# Side-chain replacements at an antibody interface with ATG12

A helix-borne phenylalanine, set among nonpolar side chains beside a strand, marked the site studied on the ubiquitin-like protein ATG12 of Cryptococcus neoformans. The binder was an antibody Fv. All complexes were modeled, and every binding outcome was predicted from them rather than measured.

Target sequence: MATTTPPLDRLSPAQAQPAVVVRFKSIGSAPIMKNNVFKATAGHKFQAVIMFLRQQLGMKKEDSLFTYINAAFAPAPDDTVGSLYKSFGTEGHLIVNYSNTQAWG

Starting Fv: VH: EVTLKESGPALVKPTQTLTLTCTFSGFDADEIEYQVGWIRQPPGKALEWLANIGAGDNKYYNPSLKNRLTISKDTSKNQVVLTMTNMDPVDTATYYCARFTFLGIHVWGQGTMVTVSS VL: DIQMTQSPSSLSASVGDRVTITCLASEDIDNYLAWYQQKPGKAPKLLIYAADTLQSGVPSRFSGSGSGTDYTLTISSLQPEDFATYYCQQNYDNSRTFGGGTKVEIK

Here is the predicted structure of the unmutated complex.
């Protein structure tokens, strides 16, 4: 997959980007993470969340990972964490469901 | 501005344990997109990745050196510490601290030269 | 552990020449490939990430290409300041392996 993901290069001078608290929730048979609450920079792309999750789960290239919010919305890798939080955040968290099969979601 | 600076001994005797500290600023090492890690370079030779630490205290080690390396992080002090046991003259190198993302390394420390000799 | 084989190990070229450096990964790294420039006595500097994306501030004469296991750094018109050693690095898995480096000498 080719990506244009410049989140680290795209910060405006003199602007601090807020952190978004991301809570991961396993769905179906997906492995449960012991530490499931993390921080992400609002201006960064959701691709960073996907890559982090794959690393946490020890996934290989061929392993499928599905991510969604509110049981139905699948974020695009190019969505920013901040825009997702603004649209879907609840009580200070962005809740990201993850699954290794789409049959459950 | 993101900075990282390495500190530790310039000279280590064979068999001793090397401890290096990276003091950084300008980013939150607990955010998911960042890891802090170590790379070394023997004089005139290639770069060699050693270890990274990221959010959730996740640690990653070069498999060929895993038995000799320990990495830890204290985000409240903005520090990452690397230890490497049983040093040998072949471990003489410049040691770099760096901030990693999933795409590569945008910011490097200046490096610190560690010489291993009697 | 993903191995990165970089070639050539060194080369000499004249100002204005087109220079090509290759990097071969032992398995598909899905364009998670970065290129660095290192001058003597200095830390490396990121040139290209994601195989083909120029880092901010890098001159347009640098370009990256490739996919899968085969990647290339090209300098379209070599300049005197491009005398340096170049490294590739995979960022596909957690082992972050570097290539062996290519020393570029200007005649």

Residues were numbered sequentially along each chain. In the starting model, that phenylalanine, target Phe52, lay against heavy-chain Ile32, Ala55 and Phe102, while target Lys39 and Lys61 formed salt bridges with heavy-chain Asp28 and light-chain Asp28, respectively. Each mutant was made from, and compared with, the best design so far, termed the template.

## CDR-H1 and CDR-L1 near the target lysines

Heavy-chain D30N left predicted binding essentially unchanged and was not retained. Both the aspartate and its neutral amide counterpart only grazed target Lys39, suggesting that this charge contributed little.

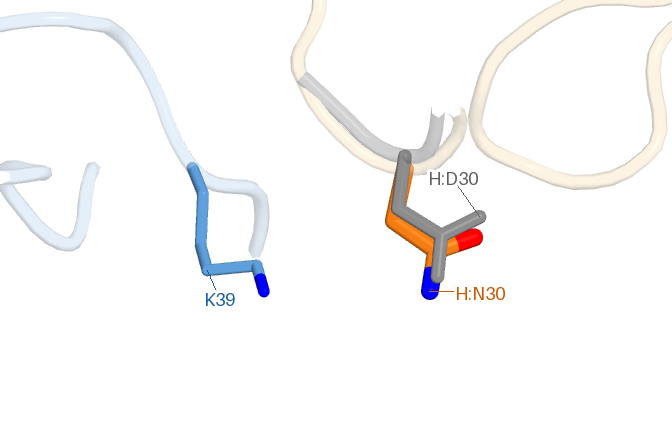
Heavy-chain D30N beside target Lys39, with the old side chain gray, the new one orange and the target's residues blue. Each close-up shows one of several predicted models, with close polar atoms joined by dashes; only those that persist from model to model count as bonds in the text.

Light-chain D30Y was predicted to bind more weakly. The aspartate had no steady partner, whereas the tyrosine lay against target Lys61 and hydrogen-bonded to it. However, the binder shifted, and heavy-chain Phe102 lost its packing with target Met51 and Phe52, which may have outweighed the new contacts.

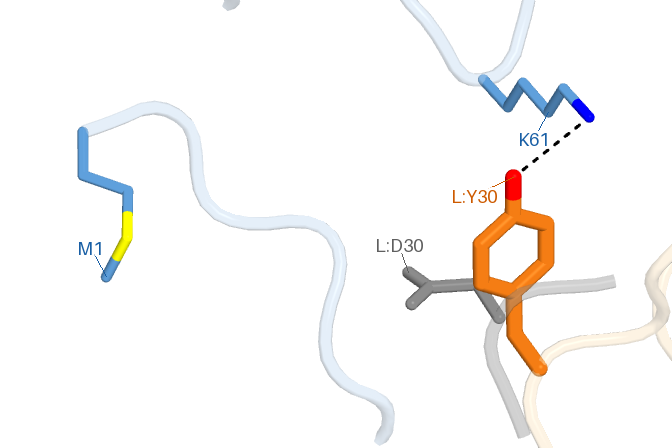
Light-chain D30Y with target Met1 and Lys61.

## The nonpolar patch and its rim

The mutant combining heavy-chain I32M, E33T and T101I gave a large predicted loss. In the template, Ile32 nestled among target Phe38, Ala40, Val49 and Phe52, Glu33 hydrogen-bonded to target Thr41 and His44, and Thr101 had no consistent contact. The mutant could not be placed reliably, and no single replacement could be blamed.

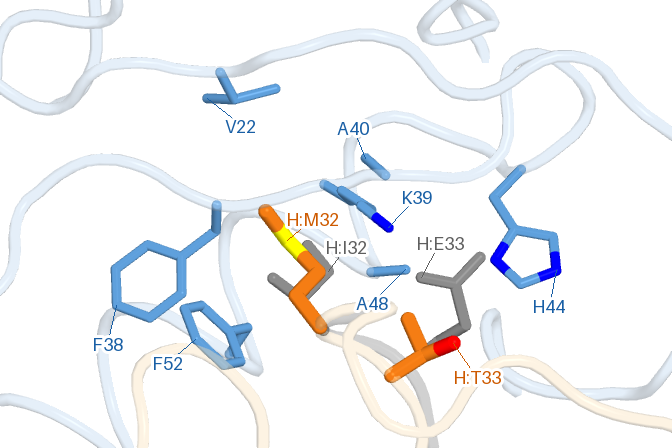
Heavy-chain I32M and E33T with target Phe38, Ala40, His44 and Phe52.

Heavy-chain N58L and F102V together with light-chain D28W were strongly disfavored by the calculation. These replacements removed, respectively, an amide that hydrogen-bonded to target Gln56, a ring resting on the target helix, and the charge paired with target Lys61. No dependable binding geometry emerged, and the individual effects could not be separated.

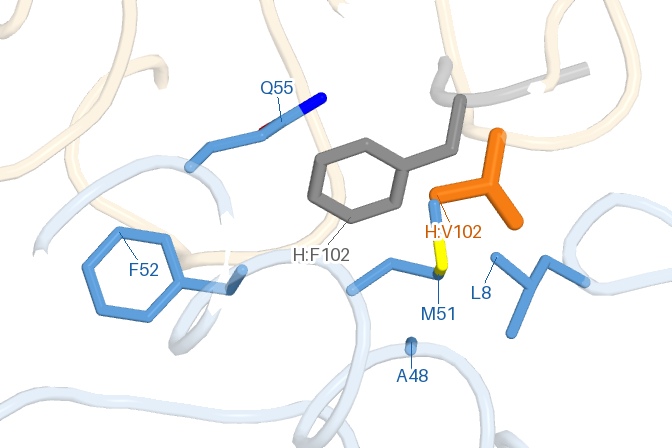
Heavy-chain F102V with target Ala48, Met51, Phe52 and Gln55.

With light-chain D30W, predicted binding was probably reduced, and the starting design remained the template. The indole, replacing an unpaired aspartate, merely brushed target Lys61, and neighboring light-chain Asp28 lost its salt bridge to that lysine. The added bulk may have disturbed this pairing while offering little in return.

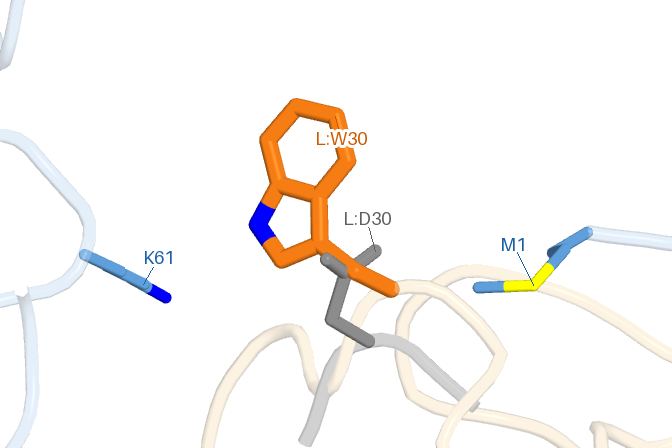
Light-chain D30W with target Met1 and Lys61.

## The strand edge and flanking loops

The mutant carrying heavy-chain D30N, Y34F and H106Y was predicted to bind more tightly and became the template. In a shifted pose, Asn30 formed a main-chain hydrogen bond with the backbone of target Lys39. Tyr106 leaned on target Asp9, where histidine had lacked a steady partner, and Phe34 gave up the tyrosine's faint contact with target His44. Because D30N alone had been neutral, the gain presumably required at least one of the other replacements.

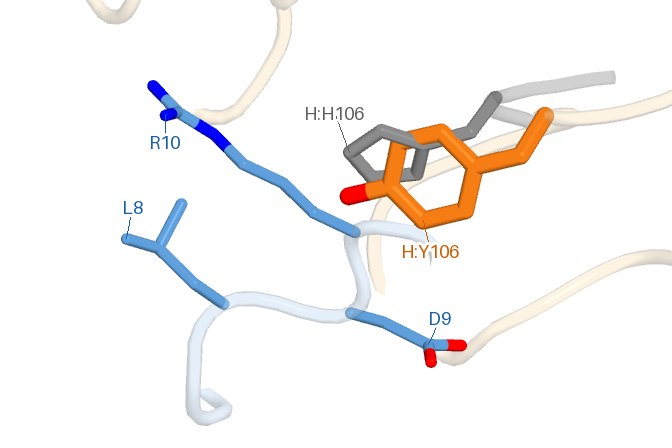
Heavy-chain H106Y with target Leu8, Asp9 and Arg10.

Light-chain Y92D was computed to be about neutral and was set aside. Aromatic packing against target Lys61 gave way to a salt bridge as the pose moved. Lysine offers both a hydrocarbon stem and a charged tip, and engaging either appeared similarly useful.

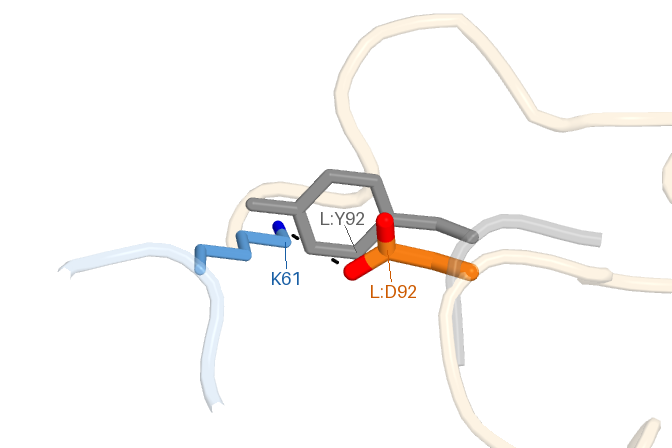
Light-chain Y92D with target Lys61.

## CDR-H1 between strand and helix

Heavy-chain I32W produced a large predicted loss. The isoleucine had fitted among target Phe38, Ala40, Ala48, Val49 and Phe52 while its backbone hydrogen-bonded to that of target Lys39. The mutant yielded no trustworthy pose, plausibly because an indole was too large for this space.

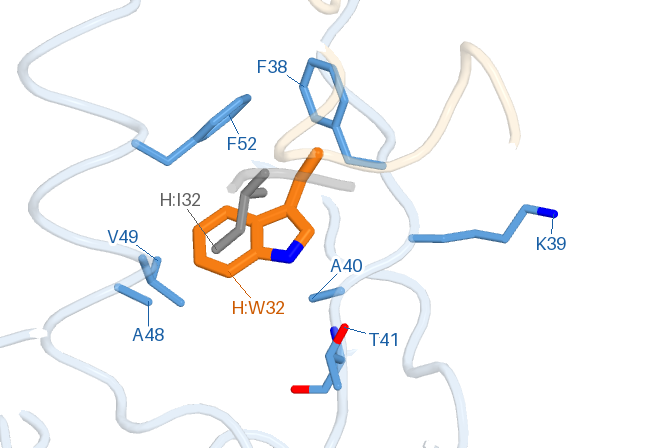
Heavy-chain I32W with target Phe38, Ala40, Ala48, Val49 and Phe52.

For heavy-chain I32V, predicted binding was roughly unchanged, so isoleucine stayed. Valine preserved the backbone bond and the packing with target Phe38, Ala40 and Phe52, and met target Phe24 in place of Ala48 and Val49. The pocket therefore seemed to accept a slightly smaller branched side chain.

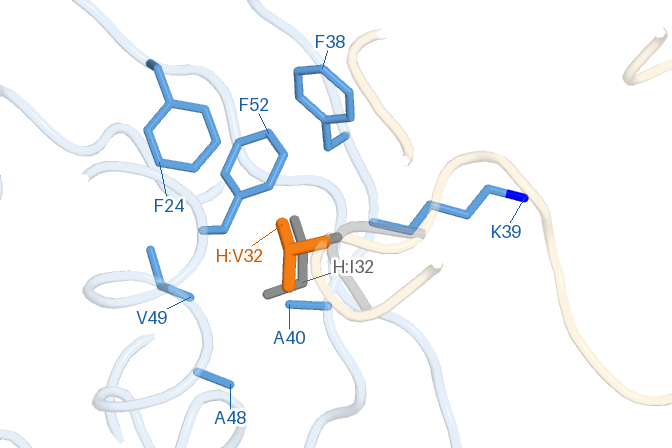
Heavy-chain I32V with target Phe24, Phe38, Lys39, Ala40 and Phe52.

Heavy-chain E31D gave a slight predicted gain and was carried forward. Glutamate had only skimmed target Lys39, and the shorter aspartate lay loosely against target Lys39, Ala40 and Thr41 in an altered pose. These marginal contacts did not clearly explain the gain.

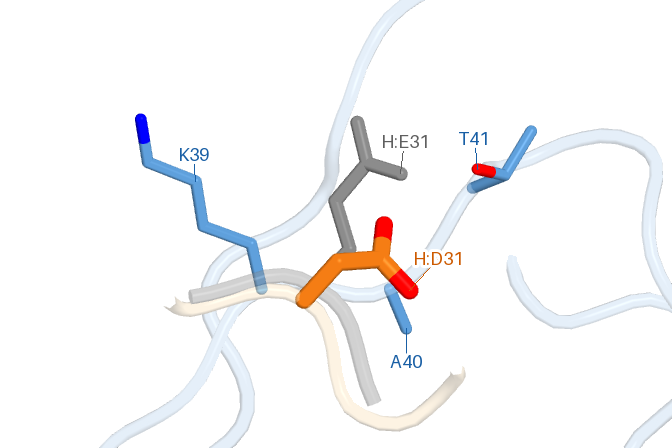
Heavy-chain E31D with target Lys39, Ala40 and Thr41.

## CDR-L1 at the periphery

Light-chain D30M was computed to be unfavorable. The aspartate had grazed target Ala2, and methionine did no more at target Leu8. The binder moved, and heavy-chain Tyr60 lost its hydrogen bond to the backbone of target Gln55. Alongside the tyrosine and tryptophan mutants, this suggested a preference for a small or acidic residue here, although size and charge were not separated.

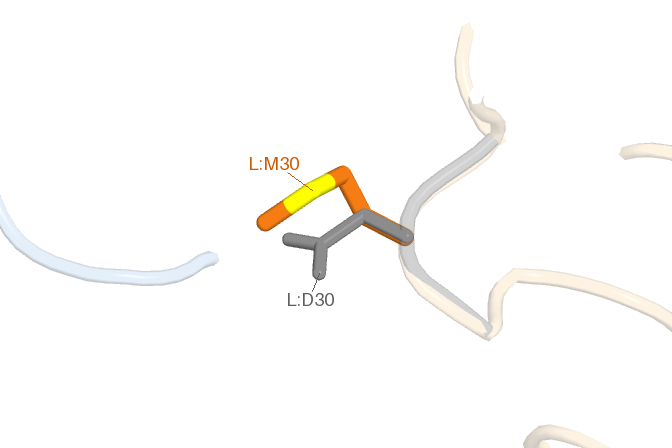
Light-chain D30M, with the old binder laid onto the new pose and no target residue near enough to draw.

Light-chain Y32L made no appreciable difference to predicted binding and was not kept. Tyrosine had rested against target Met51, which leucine scarcely reached. That packing was perhaps dispensable, or offset in the shifted pose by new contacts such as a hydrogen bond between heavy-chain Asn30 and target Thr5.

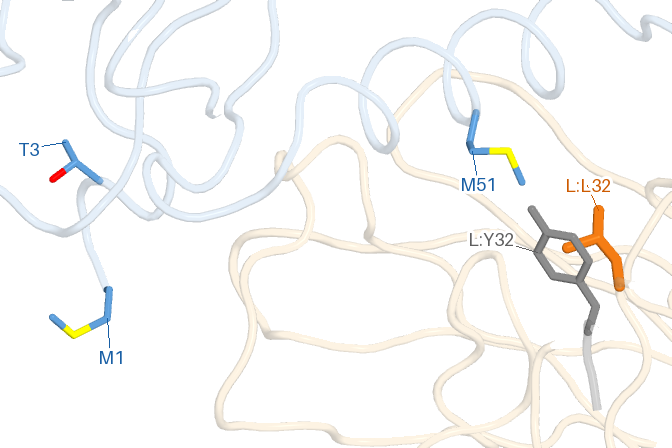
Light-chain Y32L with target Met1, Thr3 and Met51.

## CDR-H3 between the helix and the N-terminal segment

Heavy-chain L103S was slightly favored by the calculation and entered the template. Leucine had made only glancing contact with target Thr5, and after a pose shift serine sat lightly against target Pro7 and Asp9. A small polar group may have suited this loosely packed position better, but no specific contact accounted for the result.

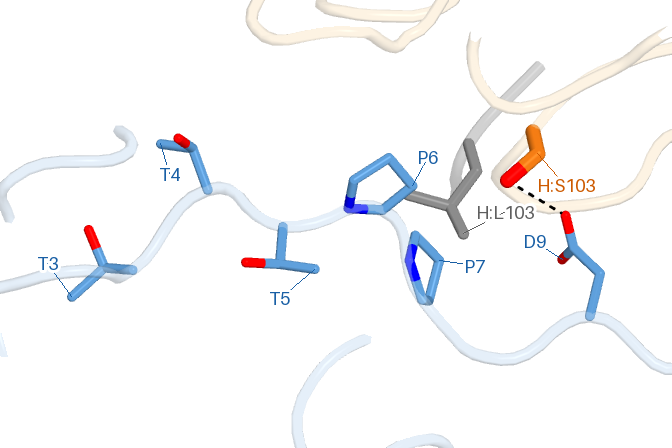
Heavy-chain L103S with target Thr5, Pro6, Pro7 and Asp9.

Heavy-chain F102V on its own left predicted binding about the same, and phenylalanine was retained. The ring had covered target Met51, Phe52 and Gln55, whereas valine met target Leu11 in a rearranged complex. New interactions, including a salt bridge from light-chain Asp30 to target Lys61, may have compensated. F102V therefore need not have caused the earlier triple mutant's predicted loss, although the templates differed.

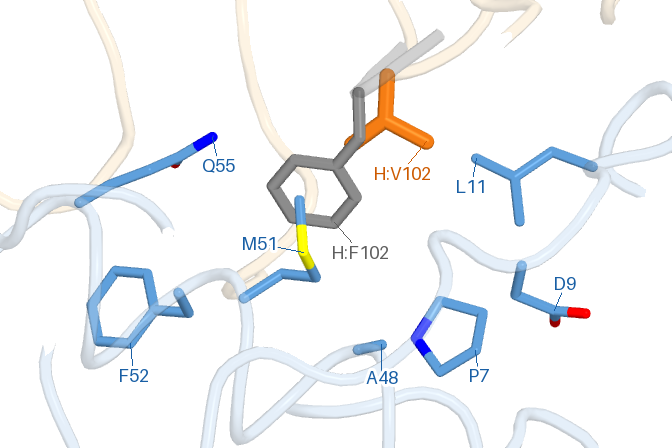
Heavy-chain F102V with target Leu11, Met51, Phe52 and Gln55.

## The interface as a whole

The best design carried heavy-chain D30N, E31D, Y34F, L103S and H106Y with the original light chain. It was predicted to bind far more tightly than the starting Fv, and its interface was modeled with moderate confidence.

Final Fv: VH: EVTLKESGPALVKPTQTLTLTCTFSGFDANDIEFQVGWIRQPPGKALEWLANIGAGDNKYYNPSLKNRLTISKDTSKNQVVLTMTNMDPVDTATYYCARFTFSGIYVWGQGTMVTVSS VL: DIQMTQSPSSLSASVGDRVTITCLASEDIDNYLAWYQQKPGKAPKLLIYAADTLQSGVPSRFSGSGSGTDYTLTISSLQPEDFATYYCQQNYDNSRTFGGGTKVEIK

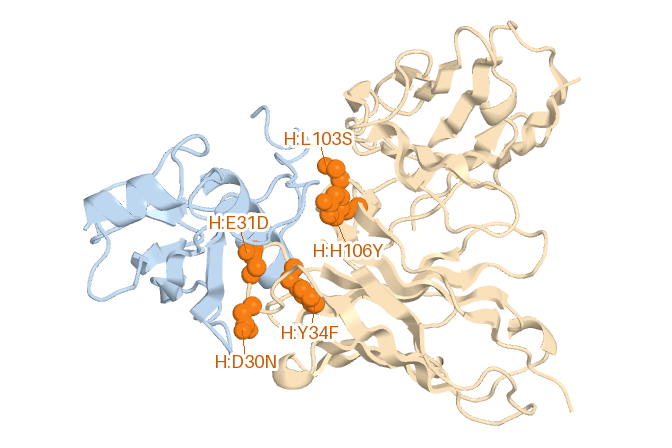
The final complex, with the target pale blue, the binder pale orange and side chains differing from the start as orange spheres.

The predictions favored a compact, branched nonpolar residue, isoleucine or valine, at heavy-chain position 32, seated against target Phe38, Ala40 and Phe52. Around it, the favored design paired the backbones of heavy-chain Asn30 and Ile32 with target Lys39, and directed acidic heavy-chain Asp28, Asp31 and Glu33 toward target Lys39, Thr41 and His44, respectively. Along the target helix, heavy-chain Gln35 and Tyr60 supplied hydrogen bonds and heavy-chain Phe102 supplied packing.

The calculation slightly preferred aspartate at heavy-chain position 31 and serine at 103, and supported heavy-chain Asn30, Phe34 and Tyr106 only as a set. It tolerated the individual loss of aromatic rings at heavy-chain position 102 and light-chain positions 32 and 92. It disfavored tryptophan at heavy-chain position 32 and larger, uncharged replacements for light-chain Asp30.